# Tuning an antibody against coagulation factor XIII B chain

A lone tryptophan sits in a loop of our target site on coagulation factor XIII B chain, amid a mix of acidic, basic and hydrophobic side chains. The binder is an antibody Fv, made of heavy chain (HC) and light chain (LC) variable domains.

Target sequence: TKDLLSVILYPLILFGHQDCASPPVIKNGAVLGPLLESYKNGSWVEYGCQHYHFLDGPSTVYCDHGNWTEQPTCLEPCTLNVTDMDSNNLTLKWRREELVFLHGDLIEFECKQGYSFLQTAIPSPGRTQCDHGRLNYPKCPSLEK

Starting antibody: VH: QVQLQESGPGLVKPSETLSLTCTVSGFSVSDRRWHWVRQAPGKGLEWLGVIYKNGSTRYNTPFTSRLTISVDTSKNQFSLKLSSVTAADTAVYYCARDRYNGLDHWGQGTLVTVSS VL: EIVLTQSPDFQSVTPKEKVTITCRASQSVLDNLHWYQQKPDQSPKLLIKHAKILQTGIPSRFSGSGSGTDFTLTINSLEAEDAATYYCQQSRGGLWTFGQGTKLEIK

Predicted structure:
């Protein structure tokens, strides 16, 4: 008898007994606080991202009739690879202790001596931006060709 | 390049449903989140809602009972329906693309007037 | 609901001057605060994401700062073309809100 009343009362408050399982796991992030095996319809969780990651999308995610609303993405930093810099004949314009750049950070490169950028008509051809872990290394071919 | 274009009737009678479509060019409607924002004449921007990649939606609180946002992937479009309109719903309606929590592309806007 | 309050509502400014617009959130939005410019009869244009990330194609005289509840948009040397209404917008959580706008006029 109480089960029927519980089902009826829940729709008046939270749309009944359409509960969700644990929220989905996201890459490089986690639900903040303790995880439960079951969440009532209309309840919510908040996601956070690992250090150096930016949260993209909704940080608060709701249980909606048995399904969680869209989870956020944790935007990845860019880590410079010395091998990739060397293969493109690049150095950083300024010295840094860490080669980690956050999403949205600008990275300024210079060509090593004896090399120049492929496109000289573009202002700041050695400048690029970290885009969710992706970094386009400018190219500095040899001047001797 | 990415372009967004709103379309729909410019005049809607009170109590009827306002229906707008945003046509997306140069980018797949399936790959991002999409928003509707409106602006009453002489007023500020008002966020209406969003449709996420997985089809779920969030609507601004005053609109939860009247607003529906949907996607038609075959036409590369997303749409707004706002039911039971009044003169207070007269505004320029914008569609916009959400890239990394910023609305980086906007339609040019379409004025919808609610009048008898 | 997170309310964003901008200051000032209106400002008349002389070209070449430094202009500062503030946005205060009713609760912390961390760095989830974004700035838009809207010129008369045009669509809004994204200037800055996440408090301080300048968008591609936006002049470097624009900058943003702040975190938590208090944010600032700065125009270091105002140009005549910067006459517009500026809006802040927060994206923490699923319900977005805009500030009421700050109108800048030249003079």
């Amino acid at each position: 008898t109480k089960d029927l009343l519980s089902v009826i009362l829940y729709p008046l408050i939270l749309f009944g007994h359409q509960d969700c399982a644990s929220p989905p796991v996201i890459k490089n992030g986690a639900v903040l606080g303790p995880l439960l095996e079951s969440y009532k319809n209309g309840s919510w969780v908040e996601y956070g991202c690992q250090h150096y990651h930016f949260l993209d999308g909704p940080s608060t995610v709701y249980c909606d009739h048995g399904n969680w609303t869209e989870q956020p993405t944790c935007l990845e930093p860019c880590t410079l690879n010395v091998t990739d810099m060397d293969s493109n004949n690049l150095t950083l314009k300024w010295r840094r202790e860490e080669l980690v750049f956050l999403h949205g950070d600008l990275i300024e490169f210079e060509c090593k001596q004896g090399y120049s950028f492929l496109q000289t008509a573009i202002p700041s051809p050695g400048r690029t931006q970290c885009d969710h872990g992706r970094l386009n290394y400018p190219k500095c071919p040899s001047l001797e060709k | 390049q990415v372009q967004l274009q709103e379309s729909g009737p410019g005049l809607v009678k009170p109590s009827e449903t306002l229906s707008l479509t945003c046509t997306v060019s140069g980018f797949s409607v399936s790959d991002r989140r999409w928003h509707w924002v409106r602006q009453a004449p002489g007023k500020g921007l008002e966020w209406l809602g969003v449709i996420y990649k997985n089809g779920s939606t969030r609507y601004n609180t005053p609109f939860t009972s009247r607003l529906t946002i949907s996607v038609d992937t075959s036409k590369n479009q997303f749409s707004l329906k706002l039911s039971s309109v009044t003169a207070a719903d007269t505004a320029v309606y914008y569609c916009a693309r959400d890239r990394y929590n910023g609305l980086d592309h906007w339609g040019q806007g379409t004025l919808v007037t609610v009048s008898s | 609901e997170i309310v964003l309050t901008q200051s000032p509502d209106f400002q008349s400014v002389t070209p070449k001057e430094k202009v500062t617009i503030t946005c205060r959130a009713s609760q912390s939005v961390l760095d989830n605060l974004h700035w838009y410019q809207q010129k008369p009869d045009q669509s809004p244009k994204l200037l800055i994401k996440h408090a301080k990330i300048l968008q591609t194609g936006i002049p470097s005289r624009f900058s943003g700062s702040g975190s938590g509840t208090d944010f600032t948009l700065t125009i270091n040397s105002l140009e005549a073309e910067d006459a517009a209404t500026y809006y802040c917008q927060q994206s923490r959580g699923g319900l977005w809100t805009f500030g009421q706008g700050t109108k800048l006029e030249i003079k």

All structures and binding changes here are computed, not measured. Antibody residues are marked HC or LC, and all others belong to the target. Numbering is sequential along each chain. Each candidate is built on the running best and compared with it.

## Candidate 1: HC R32→Y and HC Y100→H

Is this binder improved by HC R32→Y with HC Y100→H?

Result: It appears so; predicted binding improves.

The starting antibody has no reliable pose for comparison. Now HC H100, in CDR-H3, lies against target D56 and L75 and hydrogen-bonds to D56 through both backbone and side chain. HC Y32, in CDR-H1, makes no consistent contact. Histidine plausibly suits the acidic neighborhood, but neither mutation is tested alone. Both carry forward.

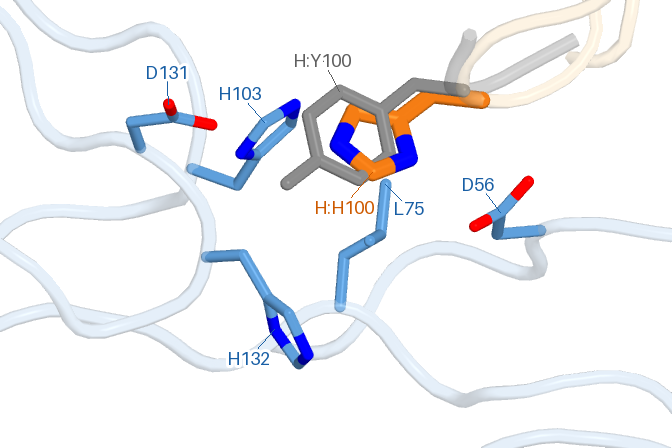
HC Y100→H, with the old side chain gray, the new one orange, and target D56, L75, H103, D131 and H132 blue. Dashes in these pictures mark polar contacts in a single prediction; the discussion ignores those that don't recur across predictions.

## Candidate 2: HC R99→K

Would one expect the HC R99→K variant to bind less well than the running best?

Result: Yes, weaker binding is expected.

In CDR-H3, HC R99 forms a salt bridge with target D131. Lysine keeps the charge but finds no steady partner, and LC H50 loses its hydrogen bond to the target L55 backbone. Arginine's reach and forked tip may matter here.

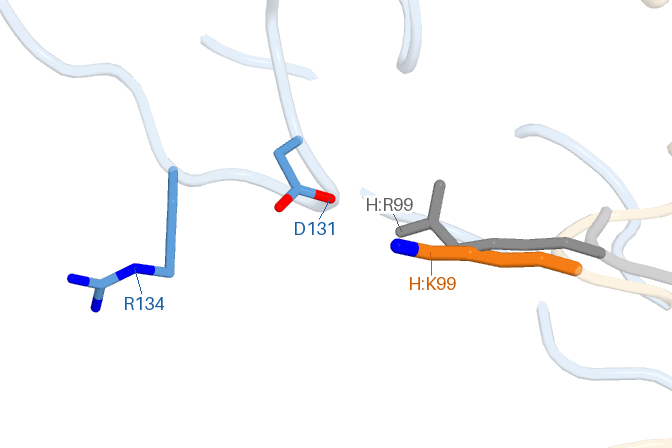
HC R99→K beside target D131 and R134.

## Candidate 3: HC N101→D

True or false: HC N101→D strengthens binding?

Result: False; predicted binding gets much weaker.

HC N101, also in CDR-H3, rests against target D56 and G57 and hydrogen-bonds to the G57 backbone. The variant cannot be placed reliably. Aspartate removes a hydrogen-bond donor and brings negative charge toward D56, a likely mismatch.

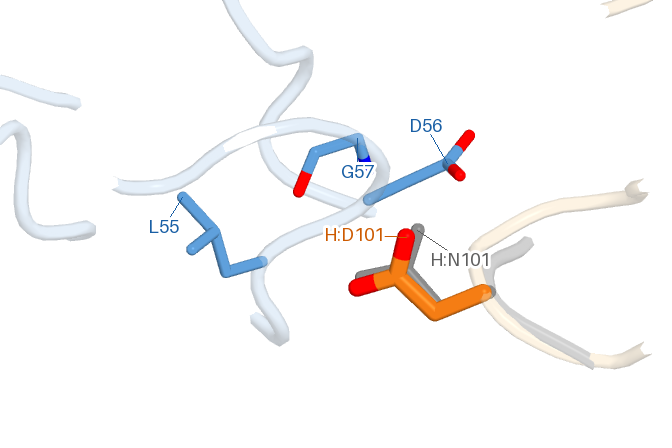
HC N101→D laid onto the earlier pose, with target L55, D56 and G57.

## Candidate 4: LC R92→H

Does LC R92→H compromise binding relative to the running best?

Result: Yes, it is predicted to compromise it severely.

From CDR-L3, LC R92 makes a salt bridge with target E46. With histidine, no convincing pose emerges. Shorter and mostly neutral, histidine is probably a poor partner for that glutamate.

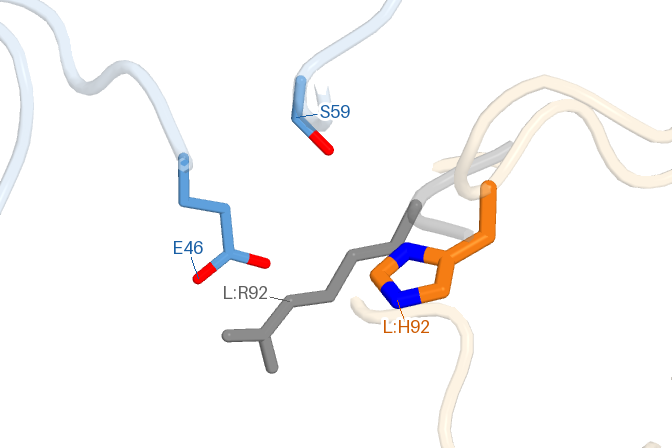
LC R92→H near target E46 and S59.

## Candidate 5: HC Y52→V

Does HC Y52→V leave binding intact?

Result: No, it greatly impairs modelled binding.

HC Y52, in CDR-H2, lies against target P58 and E70, whereas the valine variant has no dependable pose. Aromatic rings often sit well on proline, and valine is probably too small to cover the same surface.

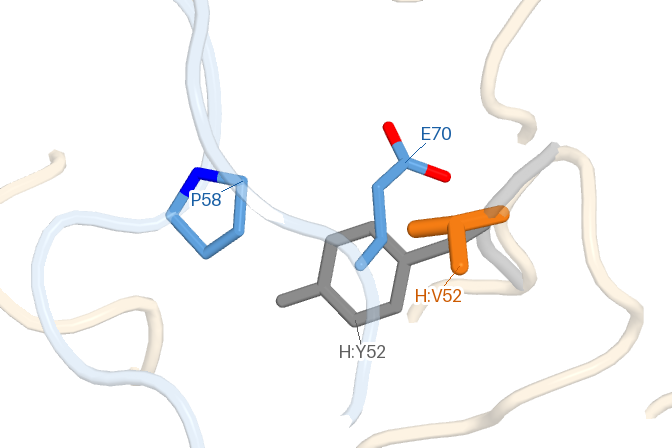
HC Y52→V laid onto the earlier pose, with target P58 and E70.

## Candidate 6: LC I53→H and LC R92→D

Do LC I53→H and LC R92→D improve complementarity with the target?

Result: No, predicted binding worsens.

LC I53, in CDR-L2, contacts target F54, H103 and G104. Histidine keeps only F54 of these and adds a hydrogen bond to D105. Meanwhile, LC D92 gives up the E46 salt bridge and just grazes S59. That lost bridge is a plausible cause, but the mutations' effects cannot be separated.

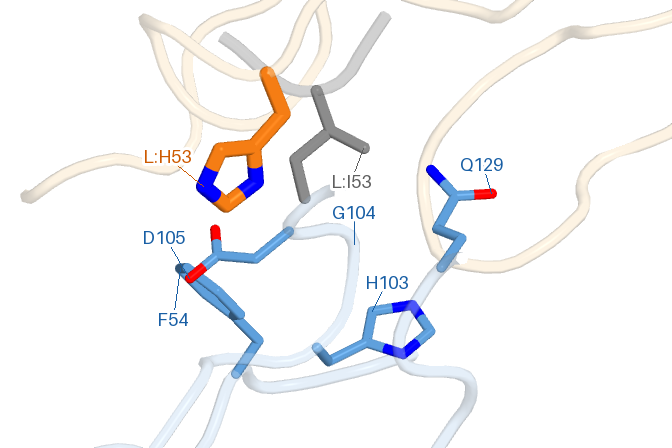
LC I53→H among target F54, H103, G104 and D105.

## Candidate 7: HC S56→K and LC R92→T

Is the binder improved by HC S56→K with LC R92→T?

Result: It appears not; computed binding worsens sharply.

In the running best, HC S56 in CDR-H2 touches target T69, and LC R92 pairs with E46. The variant's placement is too uncertain to read contacts from. Removing the arginine again accompanies a loss, although the bulkier lysine could contribute.

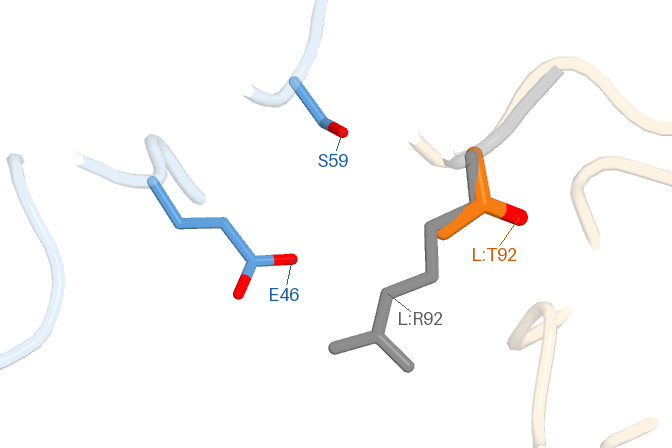
LC R92→T laid onto the earlier pose, with target E46 and S59.

## Candidate 8: HC R33→S

Would one anticipate weaker binding from HC R33→S?

Result: Yes, far weaker binding is predicted.

HC R33, in CDR-H1, forms salt bridges with target D56 and E70. Serine offers neither the charge nor the length to span those acids, which may be why no reliable pose remains.

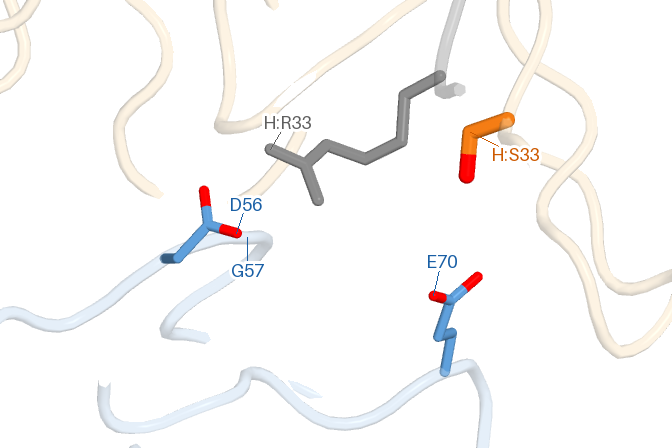
HC R33→S beside target D56, G57 and E70.

## Candidate 9: LC N32→Q

True or false: LC N32→Q strengthens binding?

Result: True, predicted binding improves greatly.

LC N32, in CDR-L1, only brushes target L55. Glutamine keeps the amide and adds a methylene, apparently enough reach to settle against the leucine. Elsewhere, LC L54 gains contact with target R96, while LC D31 loosens from F54. These modest changes may not explain the whole gain. The mutation carries forward.

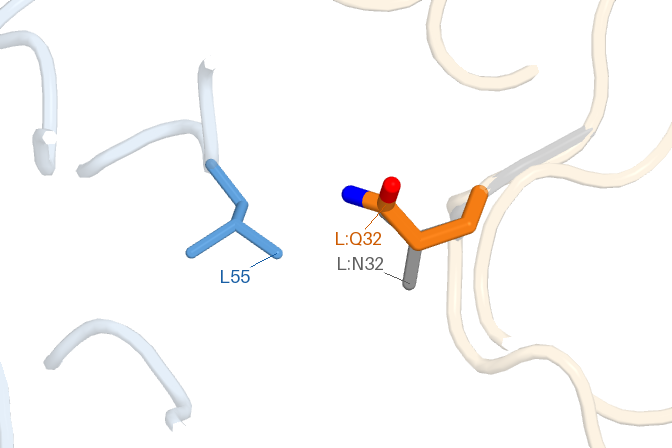
LC N32→Q beside target L55, with the old binder laid onto the new pose.

## Candidate 10: HC Y52→N

Does HC Y52→N compromise binding?

Result: Yes, modelled binding suffers badly.

Asparagine retains the tyrosine's contact with target E70 but loses P58. The pose shifts, and HC H100 loses its contact with L102 and its hydrogen bond to the H103 backbone. Together with the valine result, this suggests that the position needs a broad ring.

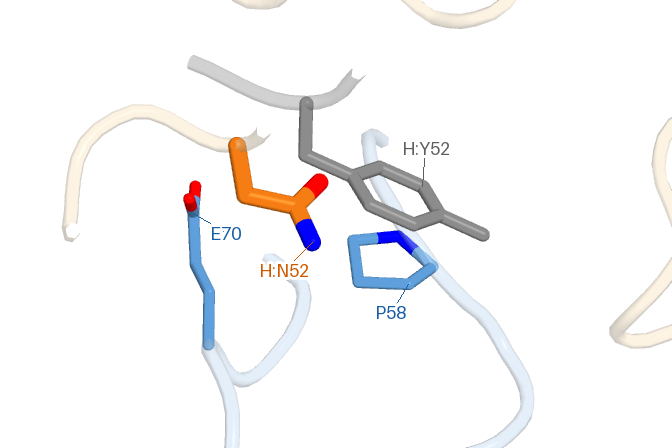
HC Y52→N near target P58 and E70.

## Candidate 11: LC T56→N

Does LC T56→N leave binding intact?

Result: Yes, and it is predicted to improve it.

LC T56, in CDR-L2, merely skims target L106. Asparagine rests against the site's tryptophan, W94, and hydrogen-bonds to R96 and the L106 backbone. Its flat amide can both donate and accept hydrogen bonds, which seems to suit these neighbors. The mutation joins the running best.

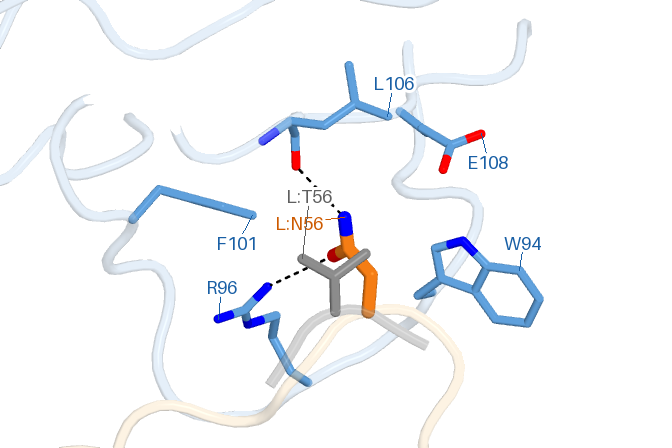
LC T56→N among target W94, R96, F101, L106 and E108.

## Candidate 12: HC R33→W

Does HC R33→W improve complementarity at the interface?

Result: No, computed binding is far worse.

In the current running best, HC R33 lies along target D56 and G57 and forms a salt bridge with D56. Tryptophan leaves the pose unresolved. Since small and large neutral replacements both fare badly, positive charge is probably important.

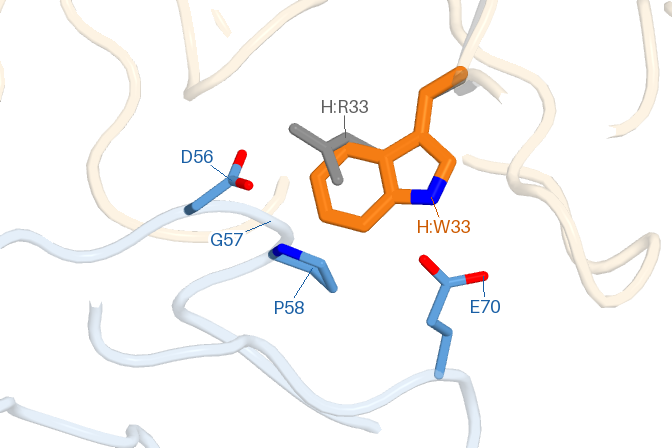
HC R33→W laid onto the earlier pose, with target D56, G57, P58 and E70.

## Candidate 13: HC H100→I

Is the binder improved by HC H100→I?

Result: It appears not; predicted binding falls steeply.

HC H100 now contacts target L75 and L102 and hydrogen-bonds to D105 and the H103 backbone. Isoleucine keeps the bond from its own backbone to D56 and nestles against D56 and L75, but its side chain cannot hydrogen-bond. Neighboring HC R99 and HC N101 also lose bonds to the target backbone. Hydrophobic contact seems unable to replace this polar network.

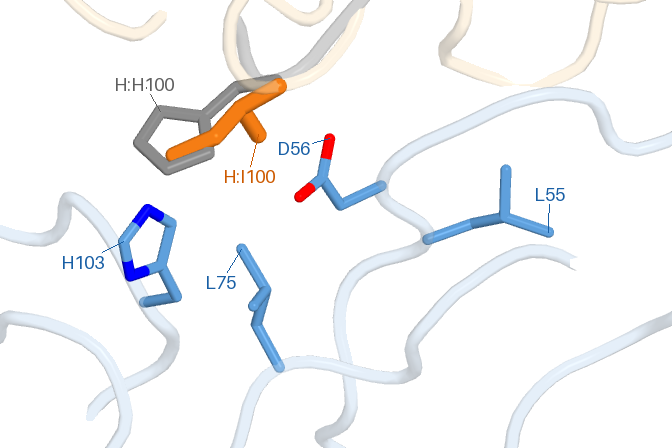
HC H100→I near target L55, D56, L75 and H103, with the old binder laid onto the new pose.

## Candidate 14: LC D31→I

Would one expect the LC D31→I variant to bind less well?

Result: No, comparable binding is expected.

LC D31, in CDR-L1, hardly reaches target F54. Isoleucine sits against that ring, but HC N54 loses contact with E70 and LC N56 loses its hydrogen bond to R96. The gain and losses may cancel. The running best stays unchanged.

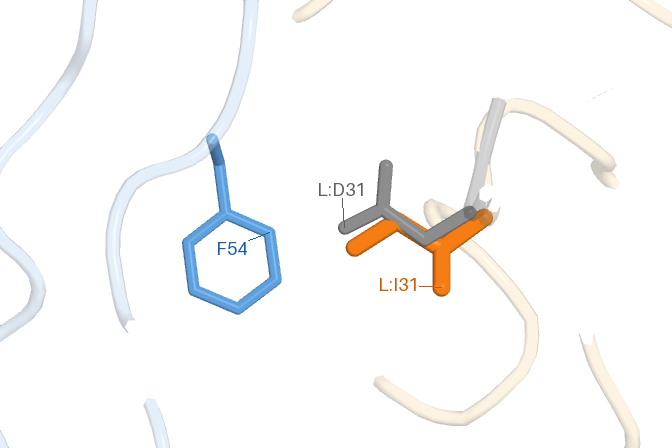
LC D31→I beside target F54.

## Candidate 15: LC D31→F and LC G94→V

True or false: LC D31→F with LC G94→V strengthens binding?

Result: False; predicted binding gets much weaker.

Both original residues make only glancing contact: LC D31 with target F54, and LC G94, in CDR-L3, with T60 and Y62. Phenylalanine now presses against F54 and valine against T60. However, the pose shifts, and the heavy chain trades contacts with G57, L102 and G104 for others with D56 and D131. Added bulk may displace the antibody, though neither mutation can be blamed alone.

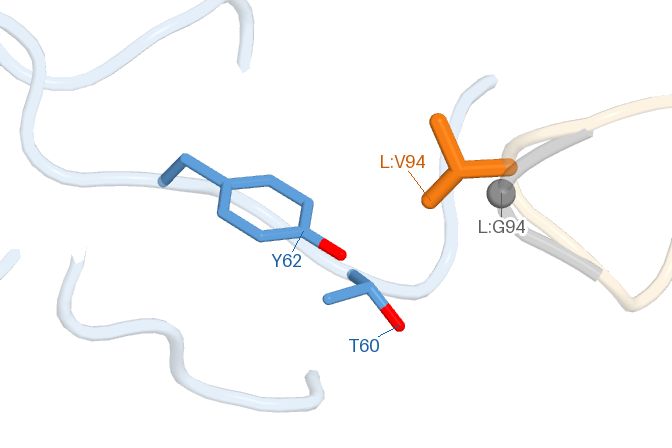
LC G94→V near target T60 and Y62, with the old binder laid onto the new pose.

## The best design

Candidate 11 is the overall best, combining HC R32→Y, HC Y100→H, LC N32→Q and LC T56→N. It is predicted to bind far better than the start, and its interface is modelled with confidence.

Final antibody: VH: QVQLQESGPGLVKPSETLSLTCTVSGFSVSDYRWHWVRQAPGKGLEWLGVIYKNGSTRYNTPFTSRLTISVDTSKNQFSLKLSSVTAADTAVYYCARDRHNGLDHWGQGTLVTVSS VL: EIVLTQSPDFQSVTPKEKVTITCRASQSVLDQLHWYQQKPDQSPKLLIKHAKILQNGIPSRFSGSGSGTDFTLTINSLEAEDAATYYCQQSRGGLWTFGQGTKLEIK

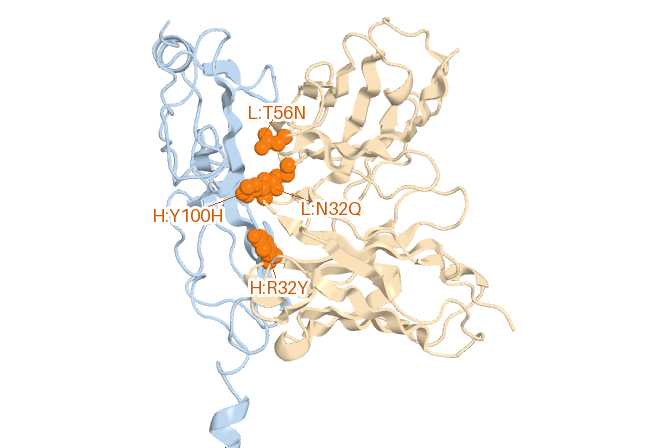
The whole final complex, with the target pale blue, the binder pale orange and side chains that differ from the start as orange spheres.

## What this target wants from a binder

The predictions favor arginines facing the target's acids: HC R33 at D56, LC R92 at E46, and HC R99 at D105 (D131 in an earlier pose). In CDR-H3 they favor hydrogen-bonding side chains, with HC H100 reaching D105 and the H103 backbone, and HC N101 meeting the L55 and G57 backbone.

Around that polar core, the preferred fit includes an aromatic ring at HC 52 against target P58, glutamine at LC 32 against L55, and asparagine at LC 56 among W94, R96 and L106. Hydrophobic LC I53 covers F54, V100 and L102, though it is never varied alone.

The predictions argue against replacing those arginines, even with lysine at HC 99, and against an acid at HC 101, a smaller residue at HC 52 or an aliphatic one at HC 100. Extra hydrophobic bulk brings no predicted gain at LC 31 alone, and a large loss in the pairing tried at LC 31 and LC 94. A new contact has to be weighed against what it disturbs elsewhere.